# Designing a Minibinder Against Rof, Contact by Contact

The target is Rof, a transcriptional antiterminator from Acidiferrobacter.

Target sequence: MDDTYRPIPCAVQDRYERAIITGQPLSLDWSSGDLRLNDRVRILDLETAQGAEYVRFADRHGRIHRVRLDHVRLHDDP

Starting minibinder: SREEELERLDEIVAAMRPAAEEFNAQVAAAKAAGKVEPFDEEQFQRKIREFLKNNPDVAAAYGDPNSLVGRYVRRTLETQPKRTELAIAAQ

In silico complex, binder last:
Amino acid sequence: MDDTYRPIPCAVQDRYERAIITGQPLSLDWSSGDLRLNDRVRILDLETAQGAEYVRFADRHGRIHRVRLDHVRLHDDP
Amino acid sequence: SREEELERLDEIVAAMRPAAEEFNAQVAAAKAAGKVEPFDEEQFQRKIREFLKNNPDVAAAYGDPNSLVGRYVRRTLETQPKRTELAIAAQ
Repeated sequence: MDDTYRPIPCAVQDRYERAIITGQPLSLDWSSGDLRLNDRVRILDLETAQGAEYVRFADRHGRIHRVRLDHVRLHDDP
Repeated sequence: SREEELERLDEIVAAMRPAAEEFNAQVAAAKAAGKVEPFDEEQFQRKIREFLKNNPDVAAAYGDPNSLVGRYVRRTLETQPKRTELAIAAQ
């Protein structure tokens, strides 16, 4: 177990920022405890805090999640 | 408008991403070579000022508090020291 955060690549950050501006949903996989979840989500914000980077997003049911970016995988979506 | 924001974002990303990737690659190469040094924030700020001087469209977005594109620019530049420290610490 290693809690050291590693920053995401610039290209990935740019995709999140574009989605925030456009409101276009993105397909994400993320971890919650031992569970791996996935959904088509609306990106709300990116945040740098507490030595890491986080994404805030709303899932298809409107629930708000805040997940550390190294626990998230963004699918390729042309 | 949304279309104008997207065009401006694409232009700004095209101006910023290559420089950001080159900087991150230099940090990664130094780390691989065993030449890791503490992050020098003053040197980074000088590099930011030089970049903005040479990229006036980025500088205009940086100074615009009401622009979503400006949010991208400010977040990218202002969080980079912490991101670099995290990358150095990671491996």

The structures described here are computed models, and whether a change helps, hurts or leaves binding alone is likewise a calculation, not a measurement.

## The first turns of helix 1

The starting design is the first reference. Leu6 of the binder, early in helix 1, only grazes Arg18 and Thr22 of the target. The first step is Leu6Trp, which puts a much larger aromatic side chain there. This substitution is predicted to be deleterious, so the reference stays as it is. The model does not settle on a trustworthy placement for Trp6, so its contacts can't be read. Its bulk may simply be hard to fit at this spot.

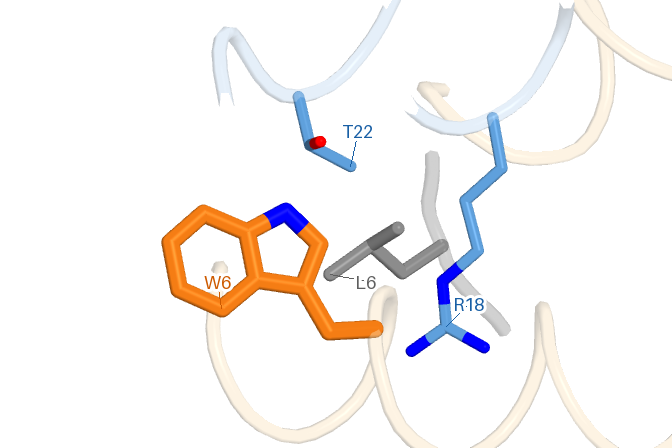
Leu6Trp, with the old side chain in gray, the new one in orange and the target's Arg18 and Thr22 in blue. Here and below, any dashes link polar atoms that lie close in one sampled model; only those that persist from model to model count as bonds in the text.

## The middle of helix 4

Arg75 of the binder sits among acidic target residues. It forms salt bridges with Glu17 and Asp45, lies against Glu17, and its side chain hydrogen-bonds to the backbone of Leu46. The next step, Arg75Gln, keeps a polar side chain but removes the charge. The variant is predicted to bind worse than the reference and is set aside. Gln75 has no reliable modelled position, but a neutral side chain cannot form either salt bridge, which probably accounts for the loss.

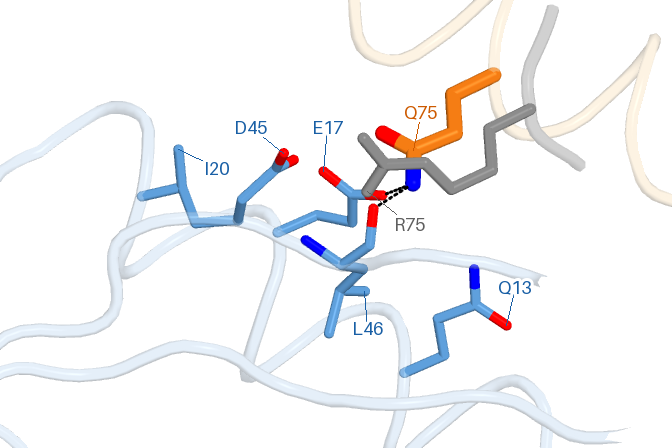
Arg75Gln, shown with target residues Gln13, Glu17, Ile20, Asp45 and Leu46.

Arg75Glu goes further at the same position, exchanging the positive charge for a negative one. Here too the modelled interaction gets weaker, and the reference is kept. The placement of Glu75 is again uncertain. The likely reason is charge: a glutamate would be repelled by the target's Glu17 and Asp45, the residues that the arginine attracts.

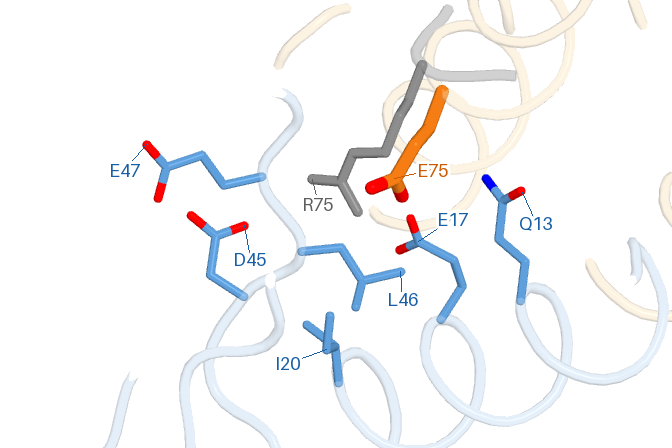
Arg75Glu, laid onto the earlier design's pose, with target residues Gln13, Glu17, Ile20, Asp45, Leu46 and Glu47.

One helical turn earlier, the binder's Tyr72 hydrogen-bonds to the target's Asp14 and rests against Glu17. Tyr72Phe removes only the hydroxyl group. This step is predicted to be beneficial, and Phe72 joins the reference. The ring now lies against both Asp14 and Glu17, while the binder's neighboring Arg71 gains contact with Ile21. It seems the aromatic ring can serve here without the hydrogen bond.

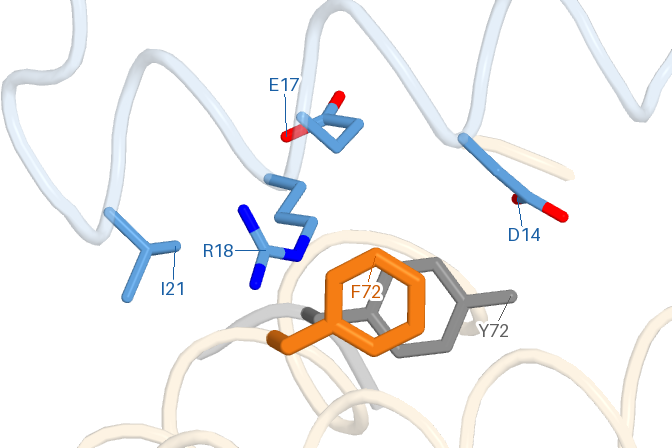
Tyr72Phe, with the old binder laid onto the new pose and target residues Asp14, Glu17, Arg18 and Ile21.

## Helix 1 alongside Cys10, Asp14 and Arg18

Val13 of the binder, in helix 1, rests against the target's Asp14. Val13Ile adds one carbon to the side chain. With it, the design is predicted to bind better, and Ile13 is carried forward. The longer side chain touches Arg18 as well as Asp14, and Arg75 of the binder picks up contact with Ile20. Some contacts made by the binder's Leu9, Phe72 and Ala87 disappear, so the gain is not a simple sum. Extra nonpolar surface at position 13 is a reasonable explanation.

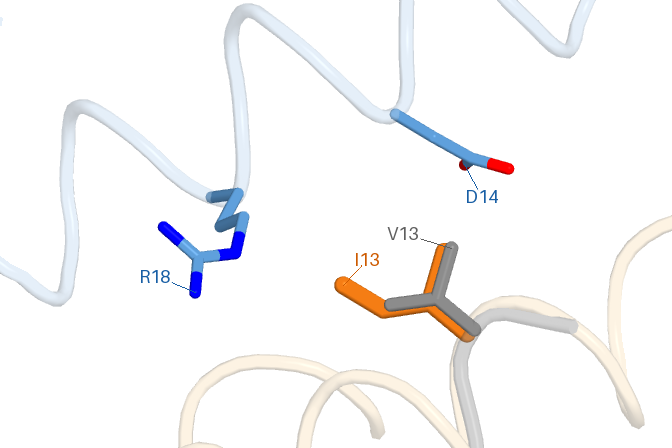
Val13Ile, beside target residues Asp14 and Arg18.

Two turns further on, the binder's Glu21 lies against Cys10 of the target. Glu21Ser replaces it with a much shorter side chain. The modelled interaction gets weaker, and Glu21 remains in the reference. Ser21 keeps no lasting contact with the target, and a few contacts made by the binder's Leu9, Arg75 and Leu86 vanish too. The serine is probably too small to cover Cys10.

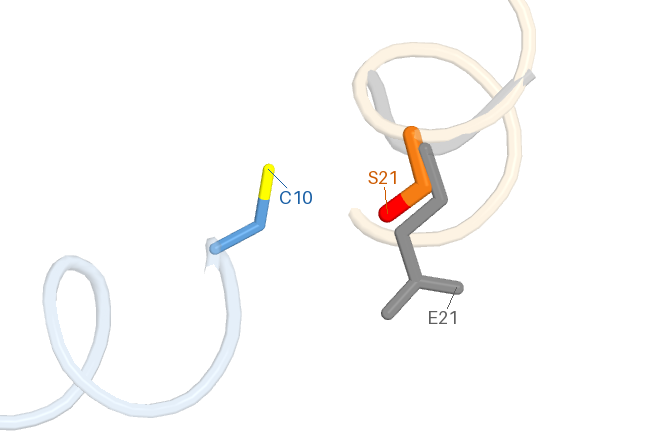
Glu21Ser, near target residue Cys10.

## Positions 72 and 75 on helix 4

In the current reference, Phe72 of the binder rests against Glu17 and Ile21 of the target. Phe72Tyr puts the hydroxyl back, now alongside Ile13. The prediction is neutral, with no clear difference from the reference, which keeps its phenylalanine. Tyr72 regains the hydrogen bond to Asp14 and still covers Glu17 and Ile21, while Arg75 loses its contact with Ile20. Either aromatic residue appears to suit this mostly nonpolar contact.

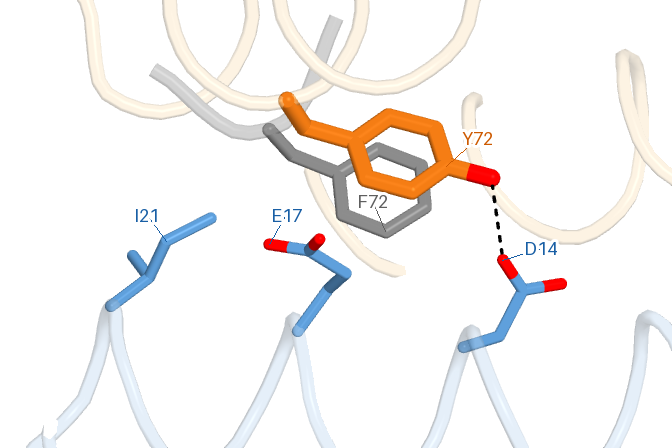
Phe72Tyr, with target residues Asp14, Glu17 and Ile21.

Next comes a combination, Gln26Lys/Phe72Tyr/Arg75His. Gln26 of the binder has no steady contact with the target, Phe72 covers Glu17 and Ile21, and Arg75 holds its salt bridges to Glu17 and Asp45 while touching Ile20. The trio is predicted to bind far worse and is dropped. Lys26 still finds no partner, Tyr72 bonds to Asp14, and His75 touches Glu17 but forms no salt bridge. Since Phe72Tyr alone is neutral, the missing charge pairs at position 75 are the leading suspect, though Gln26Lys is never tested separately.

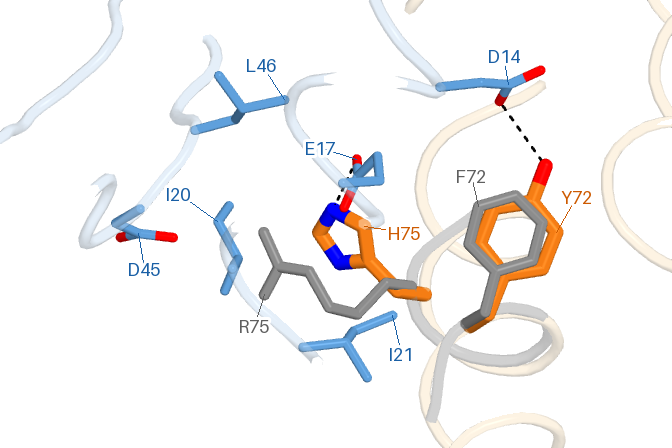
Arg75His and Phe72Tyr, with target residues Asp14, Glu17, Ile20, Ile21, Asp45 and Leu46.

## Along the length of helix 1

Leu6Phe/Leu9Ile/Glu21Arg changes three binder positions on helix 1. Beforehand, Leu6 grazes Arg18 and Thr22, Leu9 rests against Ile21, and Glu21 against Cys10. Together the substitutions are predicted to be deleterious, and none is kept. Phe6 does reach Thr22 and Gln24, but Ile9 only skims Arg18 and Ile21, and Arg21 has no steady contact. The binder's Arg2 also loses its hydrogen bond to the backbone of Thr22. The lost cover over Cys10 may contribute, but the three effects can't be separated.

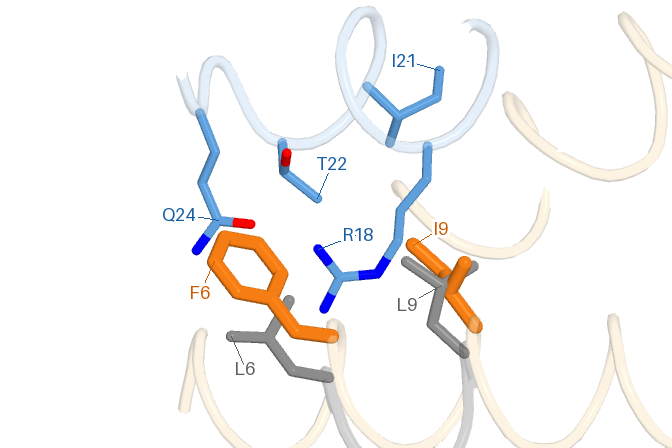
Leu6Phe and Leu9Ile, with target residues Arg18, Ile21, Thr22 and Gln24.

Ala20 of the binder, beside Glu21, has only a faint contact with the target's Cys10. Ala20Lys introduces a long, positively charged side chain. The change is predicted to be beneficial, and Lys20 enters the reference. It forms a salt bridge with Asp14, a hydrogen bond with Gln13, and contact with Cys10. Opposite charges meeting at Asp14 probably explain much of the improvement.

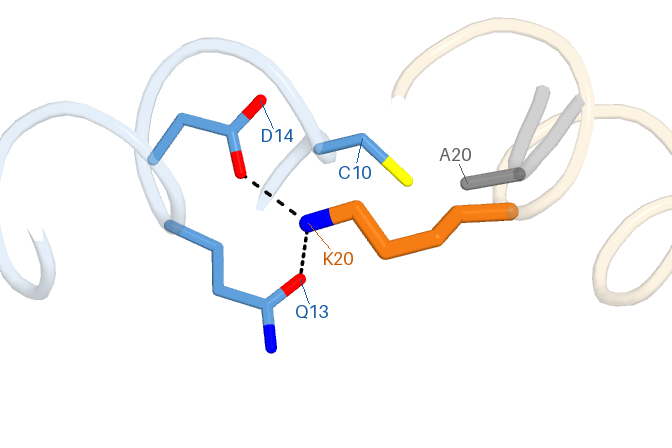
Ala20Lys, with target residues Cys10, Gln13 and Asp14.

Leu6Gln returns to the start of the helix, where the binder's leucine still only brushes Arg18 and Thr22. It trades a nonpolar side chain for a polar one. Predicted binding is essentially unchanged, and the reference retains Leu6. Gln6 gains a hydrogen bond to Arg18, which may offset the nonpolar surface given up.

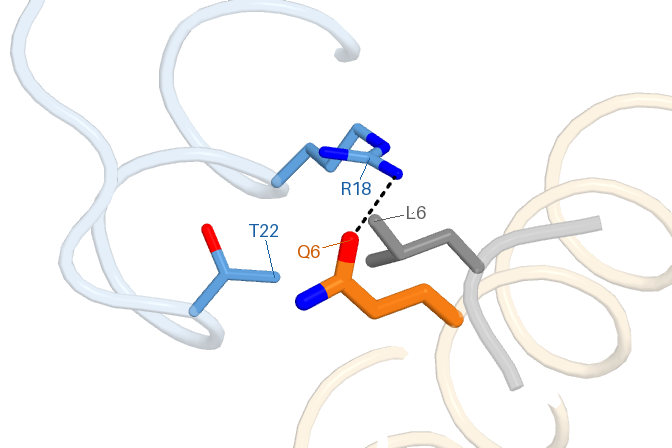
Leu6Gln, near target residues Arg18 and Thr22.

## The far end of helix 4 and the Cys10–Asp14 stretch

Near the end of helix 4, the binder's Leu86 rests against Thr48, Gly51 and Ala52 of the target. Leu86Val makes the side chain slightly smaller but keeps it nonpolar. This is another neutral prediction, and leucine stays. Val86 holds the same three contacts and also touches Tyr5 and Glu53, so the nonpolar character of the site is preserved.

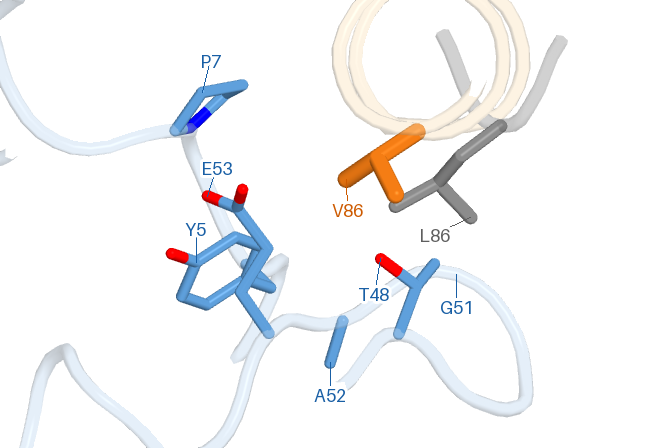
Leu86Val, with target residues Tyr5, Pro7, Thr48, Gly51, Ala52 and Glu53.

Back on helix 1, Lys20 of the binder pairs with Asp14, hydrogen-bonds to Gln13 and touches Cys10. Lys20Tyr swaps the charge for an aromatic ring. The variant is predicted to bind worse, so Lys20 stays. Tyr20 keeps only the contact with Cys10. Losing the charge pair with Asp14 is the likeliest cause.

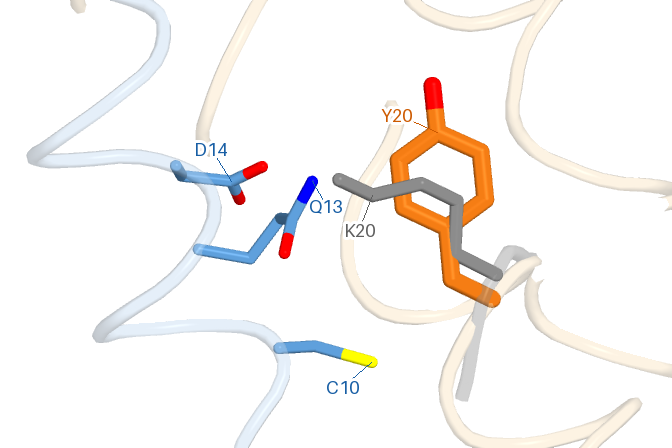
Lys20Tyr, with target residues Cys10, Gln13 and Asp14.

Leu68Val/Arg83Pro/Leu86Glu alters three binder positions on helix 4. Leu68 grazes Ile21, Arg83 forms a salt bridge with Glu53 and bonds to Gln13 and the backbone of Ile8, and Leu86 covers Thr48, Gly51 and Ala52. The modelled interaction weakens, and the reference stands. Val68 does rest against Ile21, but Pro83 and Glu86 have no steady contacts. Proline also tends to disrupt helices, so Arg83Pro could do damage beyond its own lost bonds. The trio doesn't show how the blame divides.

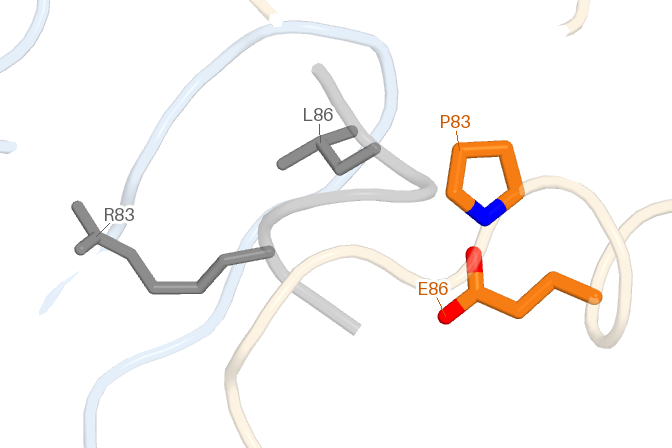
Leu86Glu and Arg83Pro, with the old binder laid onto the new pose and no target residue close enough to draw.

## At the margins of the interface

Ala19Leu/Asn24Gln/Ile48Val acts mostly away from the target. Ala19 and Ile48 of the binder make no steady contact with it, and Asn24 only brushes Cys10. The combination is predicted to be beneficial, and all three substitutions are carried forward. Leu19 and Val48 still touch nothing on the target, while Gln24 lightly meets Pro7 and Cys10. Elsewhere, the binder's Ala87 gains contact with Pro7, Arg83 loses its bond to Gln13, and Lys31 comes near the like-charged Arg6. These contacts don't explain the improvement, and no single substitution can be credited.

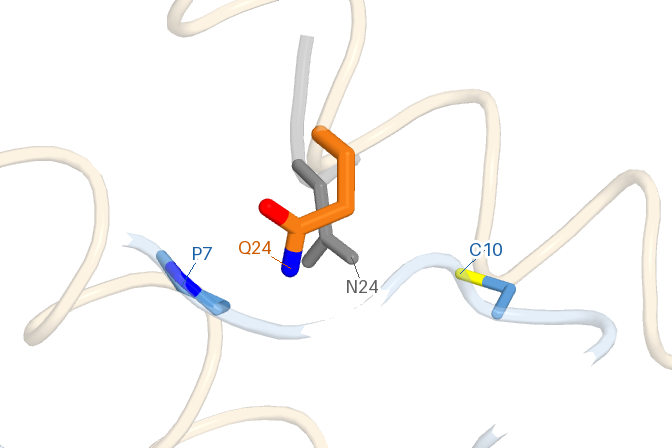
Asn24Gln, near target residues Pro7 and Cys10.

Val69 of the binder, on helix 4, has no steady contact with the target. Val69Ala trims it. Predicted binding stays about level, and Val69 is retained. Ala69 touches nothing on the target either, which fits a small change outside the interface.

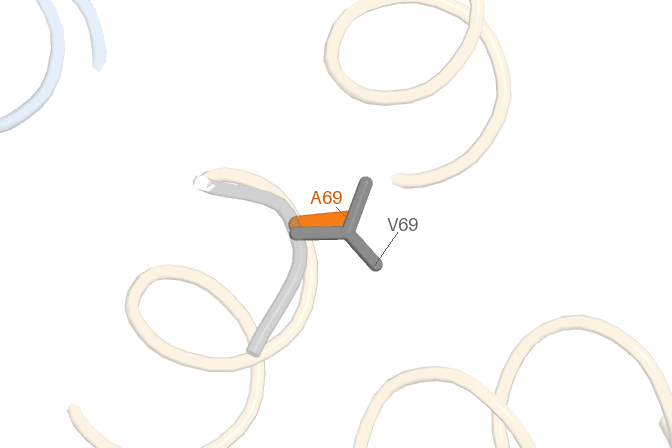
Val69Ala, with no target residue close enough to draw.

The best design overall is therefore the reference carrying Val13Ile, Ala19Leu, Ala20Lys, Asn24Gln, Ile48Val and Tyr72Phe. It is predicted to bind far better than the starting design.

Final design: SREEELERLDEIIAAMRPLKEEFQAQVAAAKAAGKVEPFDEEQFQRKVREFLKNNPDVAAAYGDPNSLVGRFVRRTLETQPKRTELAIAAQ

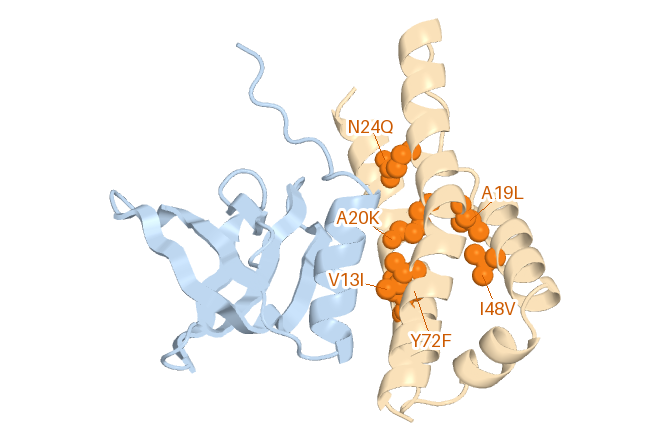
The whole final complex, with the target in pale blue, the binder in pale orange and the side chains that differ from the start as orange spheres.

## What this target wants from a binder

The predictions favor two binder helices that match the target's charges and cover the nonpolar patches between them. Position 75 has the clearest demand: an arginine facing Glu17 and Asp45. Neutral glutamine and acidic glutamate are both predicted to be worse, and histidine appears in a combination that fares far worse.

Position 20 favors lysine, which can pair with Asp14; alanine and tyrosine both fall short in the predictions. Position 13 favors isoleucine over valine, and position 72 wants an aromatic ring, with phenylalanine or tyrosine both workable. At position 21, glutamate is favored for its cover over Cys10. Serine is predicted to be worse, and arginine is only tested alongside other changes.

Position 86 accepts leucine or valine. A charged residue there, or a proline at 83 in place of the arginine that pairs with Glu53, looks risky, though those two are only tested together. Position 6 is more forgiving: leucine and glutamine are predicted to be equivalent, but tryptophan is not favored. In the final model, Asp10 also pairs with Arg18, and Arg17 with Asp14. Neither was varied, so their importance is an inference from the contacts alone.

The main things to avoid are losing or reversing charge opposite the target's acidic residues, and shortening side chains that cover its surface. The gain from the changes at 19, 24 and 48 is a reminder that contacts don't account for everything.